The binder covered a largely helical surface of the bacterial regulatory protein RecX, where a patch of leucine, proline, alanine and tyrosine lay among several arginines. All structures and binding effects described here, however plausible, were computed rather than measured.

The target sequence was: MGDKAGALPVALRILARRDHSEAELRRKLQERGFGCGETEAAVTRMKGLGYLDDSRFARQWAESAVRNGRGFGPRIRLELLRRGVAETIISEVLVSLTGDYQERQVLESVVARKFGSFDCRKADDREKRRIVSYLQRRGFSLSLILDVLHEQQGCRGNLF

The starting design, an 89-residue minibinder, was: GEEDEGEAGADARQEAREERLERENPPLYNILERLLMVVEERRENPDEVSEEEYQRKKQVLKNAFMKELAKAPESLDALKKLFMKLLQQ

Backbone model:
Amino acid sequence: MGDKAGALPVALRILARRDHSEAELRRKLQERGFGCGETEAAVTRMKGLGYLDDSRFARQWAESAVRNGRGFGPRIRLELLRRGVAETIISEVLVSLTGDYQERQVLESVVARKFGSFDCRKADDREKRRIVSYLQRRGFSLSLILDVLHEQQGCRGNLF
Amino acid sequence: GEEDEGEAGADARQEAREERLERENPPLYNILERLLMVVEERRENPDEVSEEEYQRKKQVLKNAFMKELAKAPESLDALKKLFMKLLQQ
Repeated sequence: MGDKAGALPVALRILARRDHSEAELRRKLQERGFGCGETEAAVTRMKGLGYLDDSRFARQWAESAVRNGRGFGPRIRLELLRRGVAETIISEVLVSLTGDYQERQVLESVVARKFGSFDCRKADDREKRRIVSYLQRRGFSLSLILDVLHEQQGCRGNLF
Repeated sequence: GEEDEGEAGADARQEAREERLERENPPLYNILERLLMVVEERRENPDEVSEEEYQRKKQVLKNAFMKELAKAPESLDALKKLFMKLLQQ
């Protein structure tokens, strides 16, 4: 036990800092030295109290990522998988996001905020590839990236 | 650029900030833990404490929490939500 605290109060303090997935909480409790039995008991109790819920976690994480321009679609899937969220929950969240957020509108917002001074008529090919790669890493589709950069940044004709 | 920090680096910085906030507000987190113990003891031993005494214990902790919260920065939203939800148990 370590006489400092059991797993349950430690779990509560972790969740009081922010929401977590079940996998994240398990990892943190195990890193603090709690055994599997005590860890599972704490996870189970926090779920029963409503403080631990992978569906809620995934929805909130994904919405924050979209609102702050940190990712869309495939990037959100990858990050939620990394946090141990079940594929069925991730799929439900991504479907909900496409109902609430249109990929083109999110992409246009990121481009305006991050690359508002970009002029594709003046940029060399290396700069154009860097910008496209940046947006692809955030999960936007290549065809949409090229369309938005062509239309929004003043490029015409044979853009890329 | 700033976006090249990587997701792992951003996660690590957020974790450190959150841990610092807890270290800087020990009474709030201690009161939260005490409330958890009151709730868990009632759940495990429902006949040992009258409903009136249970509510009194929660009210004492709520009053202590509000006094300490008045001294704290407003960035403790998750803590406040958990505390209020636990009071309703």

The first mutant carried E22W, replacing a glutamate in the binder's first helix that formed salt bridges with target R13 and R17. It was predicted to bind far more weakly than the start. No reliable complex emerged, probably because tryptophan could not pair with the two positive charges.

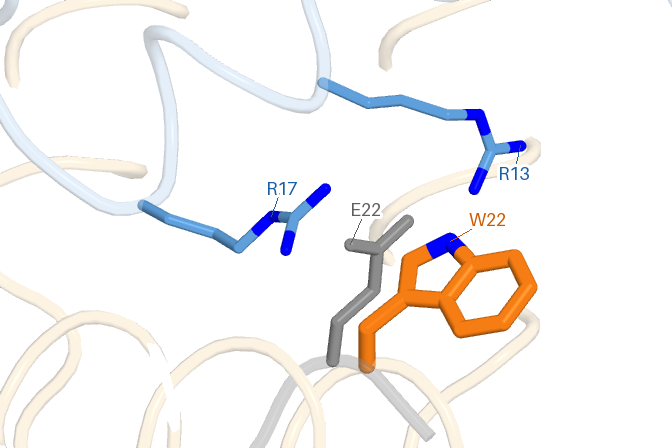
E22W overlaid on the earlier pose, with the old side chain gray, the new one orange, and target R13 and R17 blue. Each close-up shows one of several predicted models, with close polar atoms joined by dashes; the description keeps to bonds found in a majority of the models.

In helix 2, L36E replaced a leucine that rested against target L8 and L12. The change was predicted to be strongly deleterious. The binder had no well-defined position, suggesting a high cost for burying a charge among leucines.

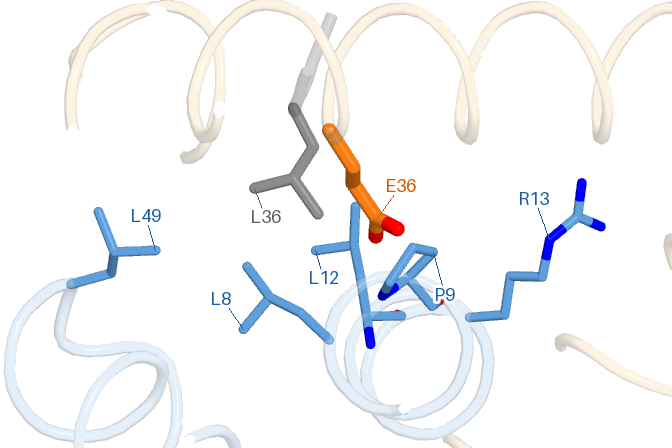
L36E overlaid on the earlier pose, near target L8, P9 and L12.

E7G removed a helix 1 side chain that paired with target R75 but also pressed against the like-charged E79. This mutant was predicted to bind more tightly and became the running best. Glycine only grazed target R82, and binder E15 lost its bridge to target R18. Relief from repulsion may have outweighed the lost pairings.

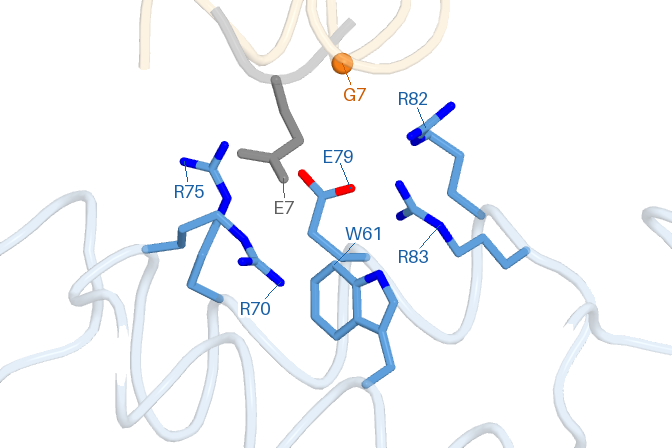
E7G with target R75, E79 and R82.

With E7G carried forward, D11Y replaced a helix 1 aspartate that bridged to target R83. Weaker binding was predicted. The tyrosine hydrogen-bonded to target E24 and R27 and leaned on E24, apparently a poor exchange for the charge pair.

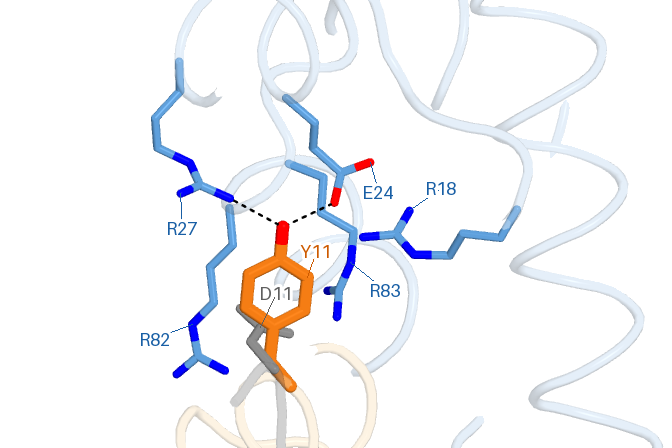
D11Y with target E24, R27 and R83.

Binder L82, in helix 4, nestled among target L12, L15, A16 and Y51. The replacement L82W was predicted to be highly deleterious. No convincing arrangement was found, and the large indole ring probably did not fit this space.

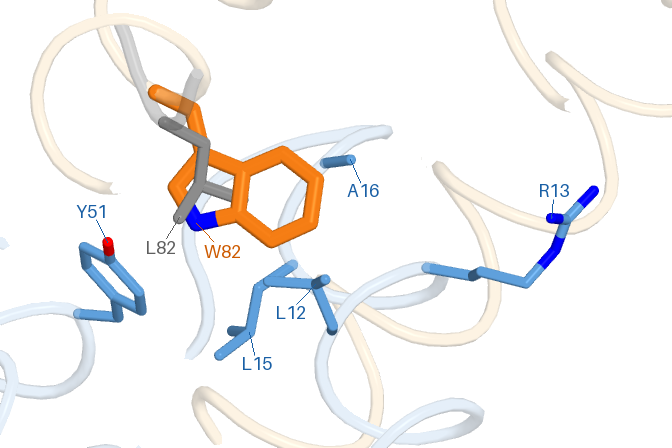
L82W superimposed on the earlier pose, among target L12, L15, A16 and Y51.

The next mutant combined Y29W and R43D in helix 2, where the tyrosine had touched target A16 and the arginine had lain against the similarly charged target R45. It was predicted to bind much more weakly than the running best. With no trustworthy complex, the cause was unclear: crowding at position 29 was plausible, but either replacement could have been responsible.

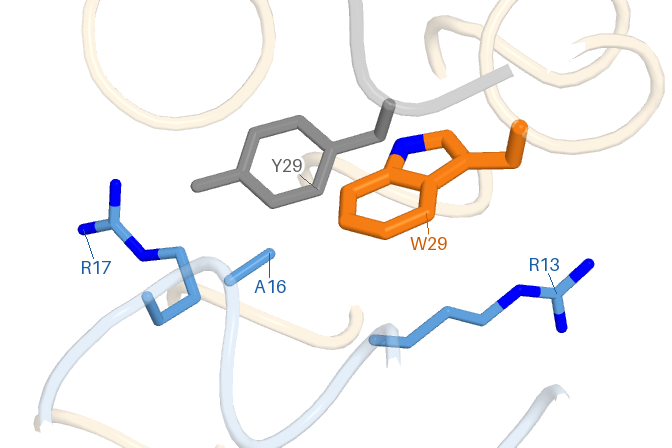
Y29W with target R13, A16 and R17.

R43K altered the same neighbor of target R45, together with L79M in helix 4, where leucine had contacted target A16 and shared a backbone hydrogen bond with it. The pair was predicted to be strongly deleterious. Lysine stayed against R45, methionine kept only the backbone bond, and binder K85 lost its packing against target G50. Looser packing may have contributed, although these modest shifts hardly explained so large an effect.

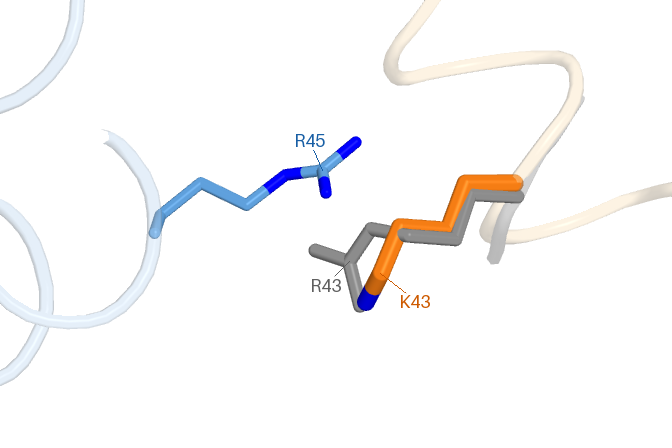
R43K beside target R45.

R43W then changed only the arginine that lay against target R45. Much weaker binding was predicted, and the binder could not be placed with confidence. Removing a like charge might have been expected to help, so the contacts did not explain this result.

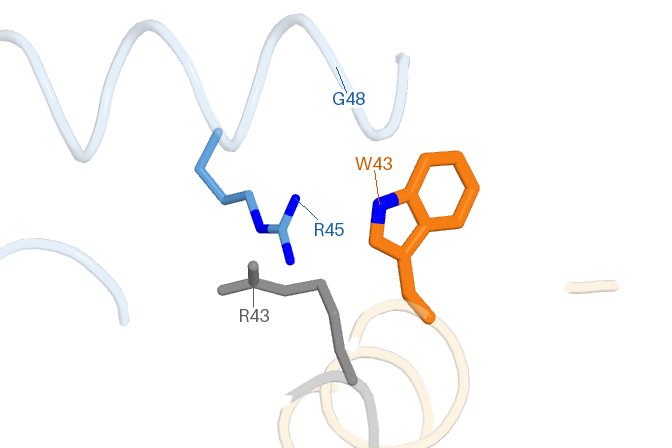
R43W with target R45 and G48.

Back in helix 1, E18Y replaced a glutamate that lay along target R17 and R18 and formed a salt bridge with the latter. This mutant was predicted to bind far more weakly. It gave no dependable complex, consistent with a need for negative charge beside these arginines.

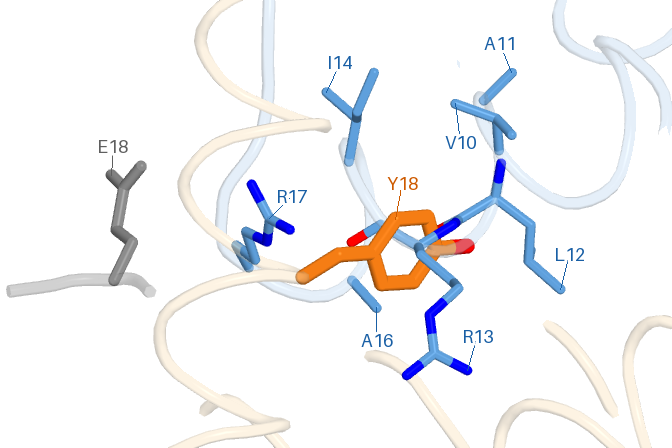
E18Y overlaid on the earlier pose, near target R13, A16 and R17.

D4W lay in the binder's N-terminal loop, where aspartate paired with target R75 while sitting close to target E79. The replacement was predicted to be neutral and was not kept. Tryptophan made no lasting contact, while binder E15 regained its bridge to target R18. The gains and losses may have cancelled.

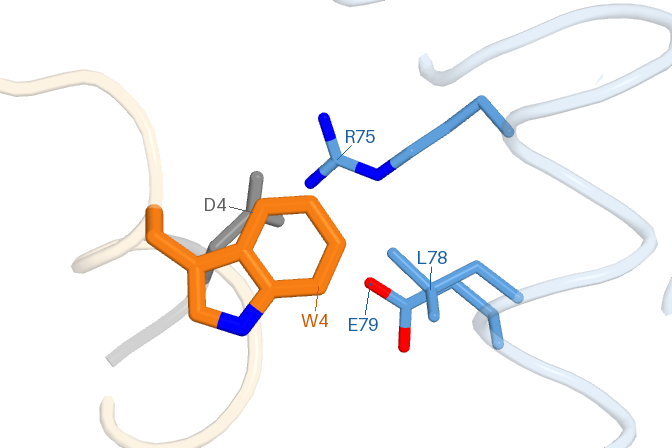
D4W with target R75, L78 and E79.

Y29F removed the hydroxyl from the helix 2 tyrosine that touched target A16. It was predicted to be beneficial and joined E7G in the running best. Phenylalanine contacted target R13 and R17 as well as A16, and binder E22 gained packing against R13. The less polar ring probably settled better along the hydrocarbon stems of the arginines.

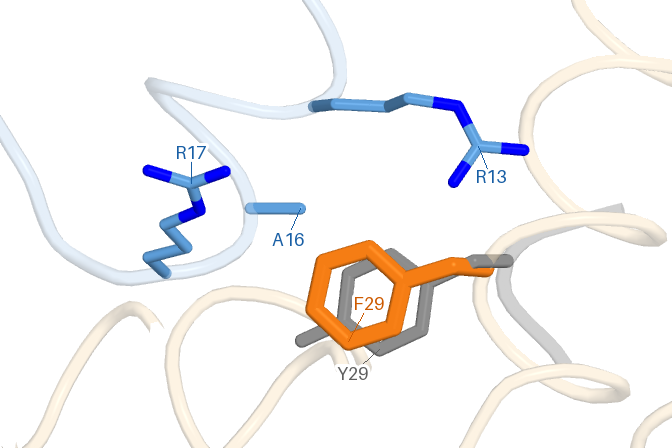
Y29F with target R13, A16 and R17.

L36W enlarged the helix 2 residue that now touched target L8, P9 and L12. Predicted binding was about the same, so leucine stayed. Tryptophan kept L8 and L12 and reached target M46 and L49, but binder E40, L86 and Q89 each lost a contact. The patch seemed to accept a larger nonpolar group at the expense of neighboring interactions.

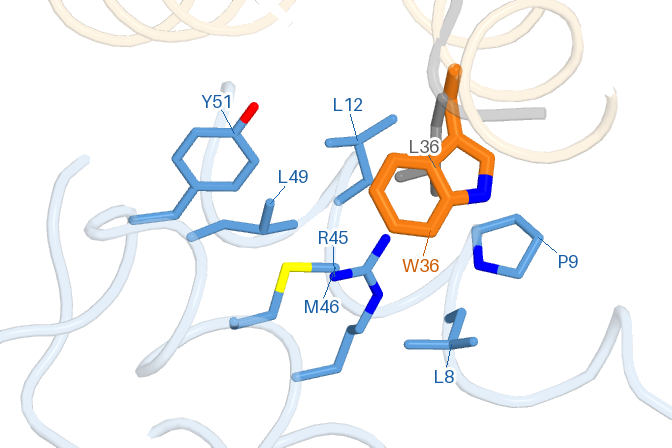
L36W among target L8, L12, M46 and L49.

E22M put a flexible, uncharged side chain in place of the glutamate that bridged target R13 and R17 and lay against R13. The effect was predicted to be severely deleterious, with no settled binding position. Because methionine and tryptophan fared alike, lost charge was a likelier cause than bulk alone.

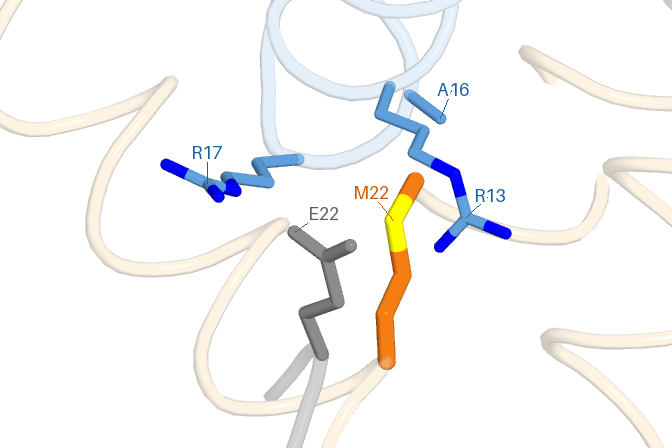
E22M superimposed on the earlier pose, near target R13, A16 and R17.

A78Q and L82V came together in helix 4. The alanine had touched target A16 and R18, and the leucine target L15, A16 and Y51. Tighter binding was predicted, and both entered the running best. Glutamine hydrogen-bonded to the backbone of target L15 and lay across A16, R17 and R18, while valine contacted target L12, A16 and Y51, with a backbone hydrogen bond to Y51. Elsewhere, binder F29 gained a backbone hydrogen bond to target R13, binder N30 lost its bond to R13, and binder E22 and L79 lost some packing. The longer and shorter side chains may have complemented each other, but neither was tested alone.

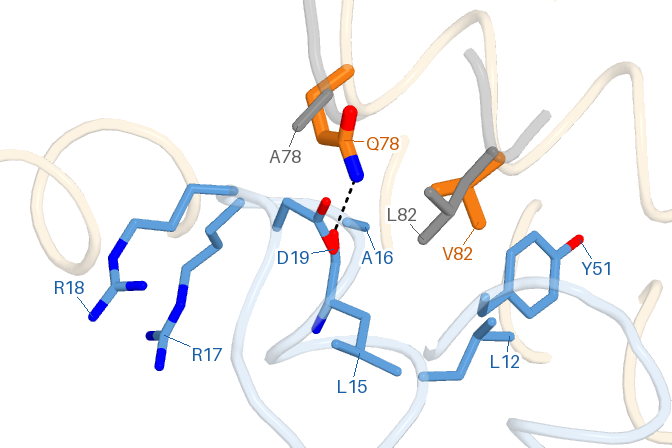
A78Q and L82V with target L12, L15, A16, R17, R18 and Y51.

E33Q and E40Q neutralized two helix 2 glutamates. The first had touched target P9 and bridged to R13, and the second had touched target L8 and bridged to R45. Together they were predicted to be neutral and were not retained. Both glutamines kept the packing and hydrogen-bonded to the same arginines, which, along with shifts in helix 1 contacts, may have offset the lost salt bridges.

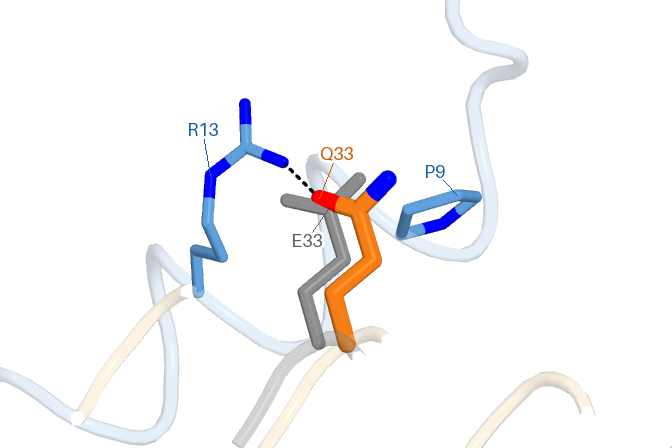
E33Q with target P9 and R13.

The best design overall carried E7G, Y29F, A78Q and L82V. It had a confidently modelled interface and was predicted to bind far more tightly than the start.

Its sequence was: GEEDEGGAGADARQEAREERLERENPPLFNILERLLMVVEERRENPDEVSEEEYQRKKQVLKNAFMKELAKAPESLDQLKKVFMKLLQQ

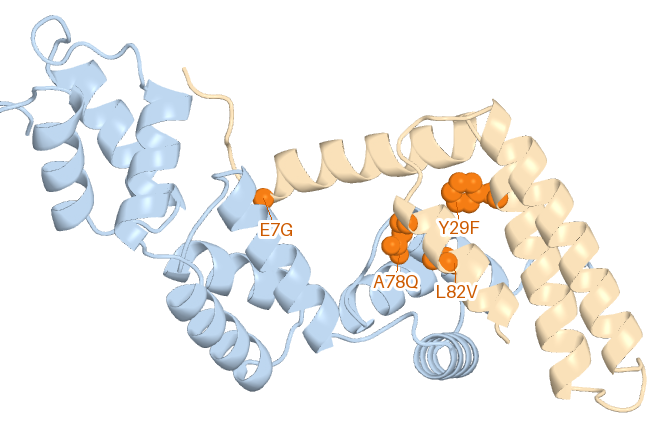
The final complex, with the target pale blue, the binder pale orange, and side chains that differ from the start shown as orange spheres.

The predictions favored a binder that met RecX's arginines with acids and its nonpolar patch with well-fitted hydrophobic groups. In helix 1, that meant D11 facing target R82 and R83, E18 facing target R18, and E22 between target R13 and R17. Acid was less useful elsewhere: glutamines served about as well at binder positions 33 and 40, and glycine was preferred at position 7, near target E79.

Over the patch, the predictions favored leucine or tryptophan at binder position 36, phenylalanine at 29, and a compact valine at 82 together with glutamine at 78. They also supported keeping binder R43, for unclear reasons, and more tentatively L79. The changes to avoid were uncharged replacements at binder positions 11, 18 and 22, an acid at 36, and a bulky ring at 82.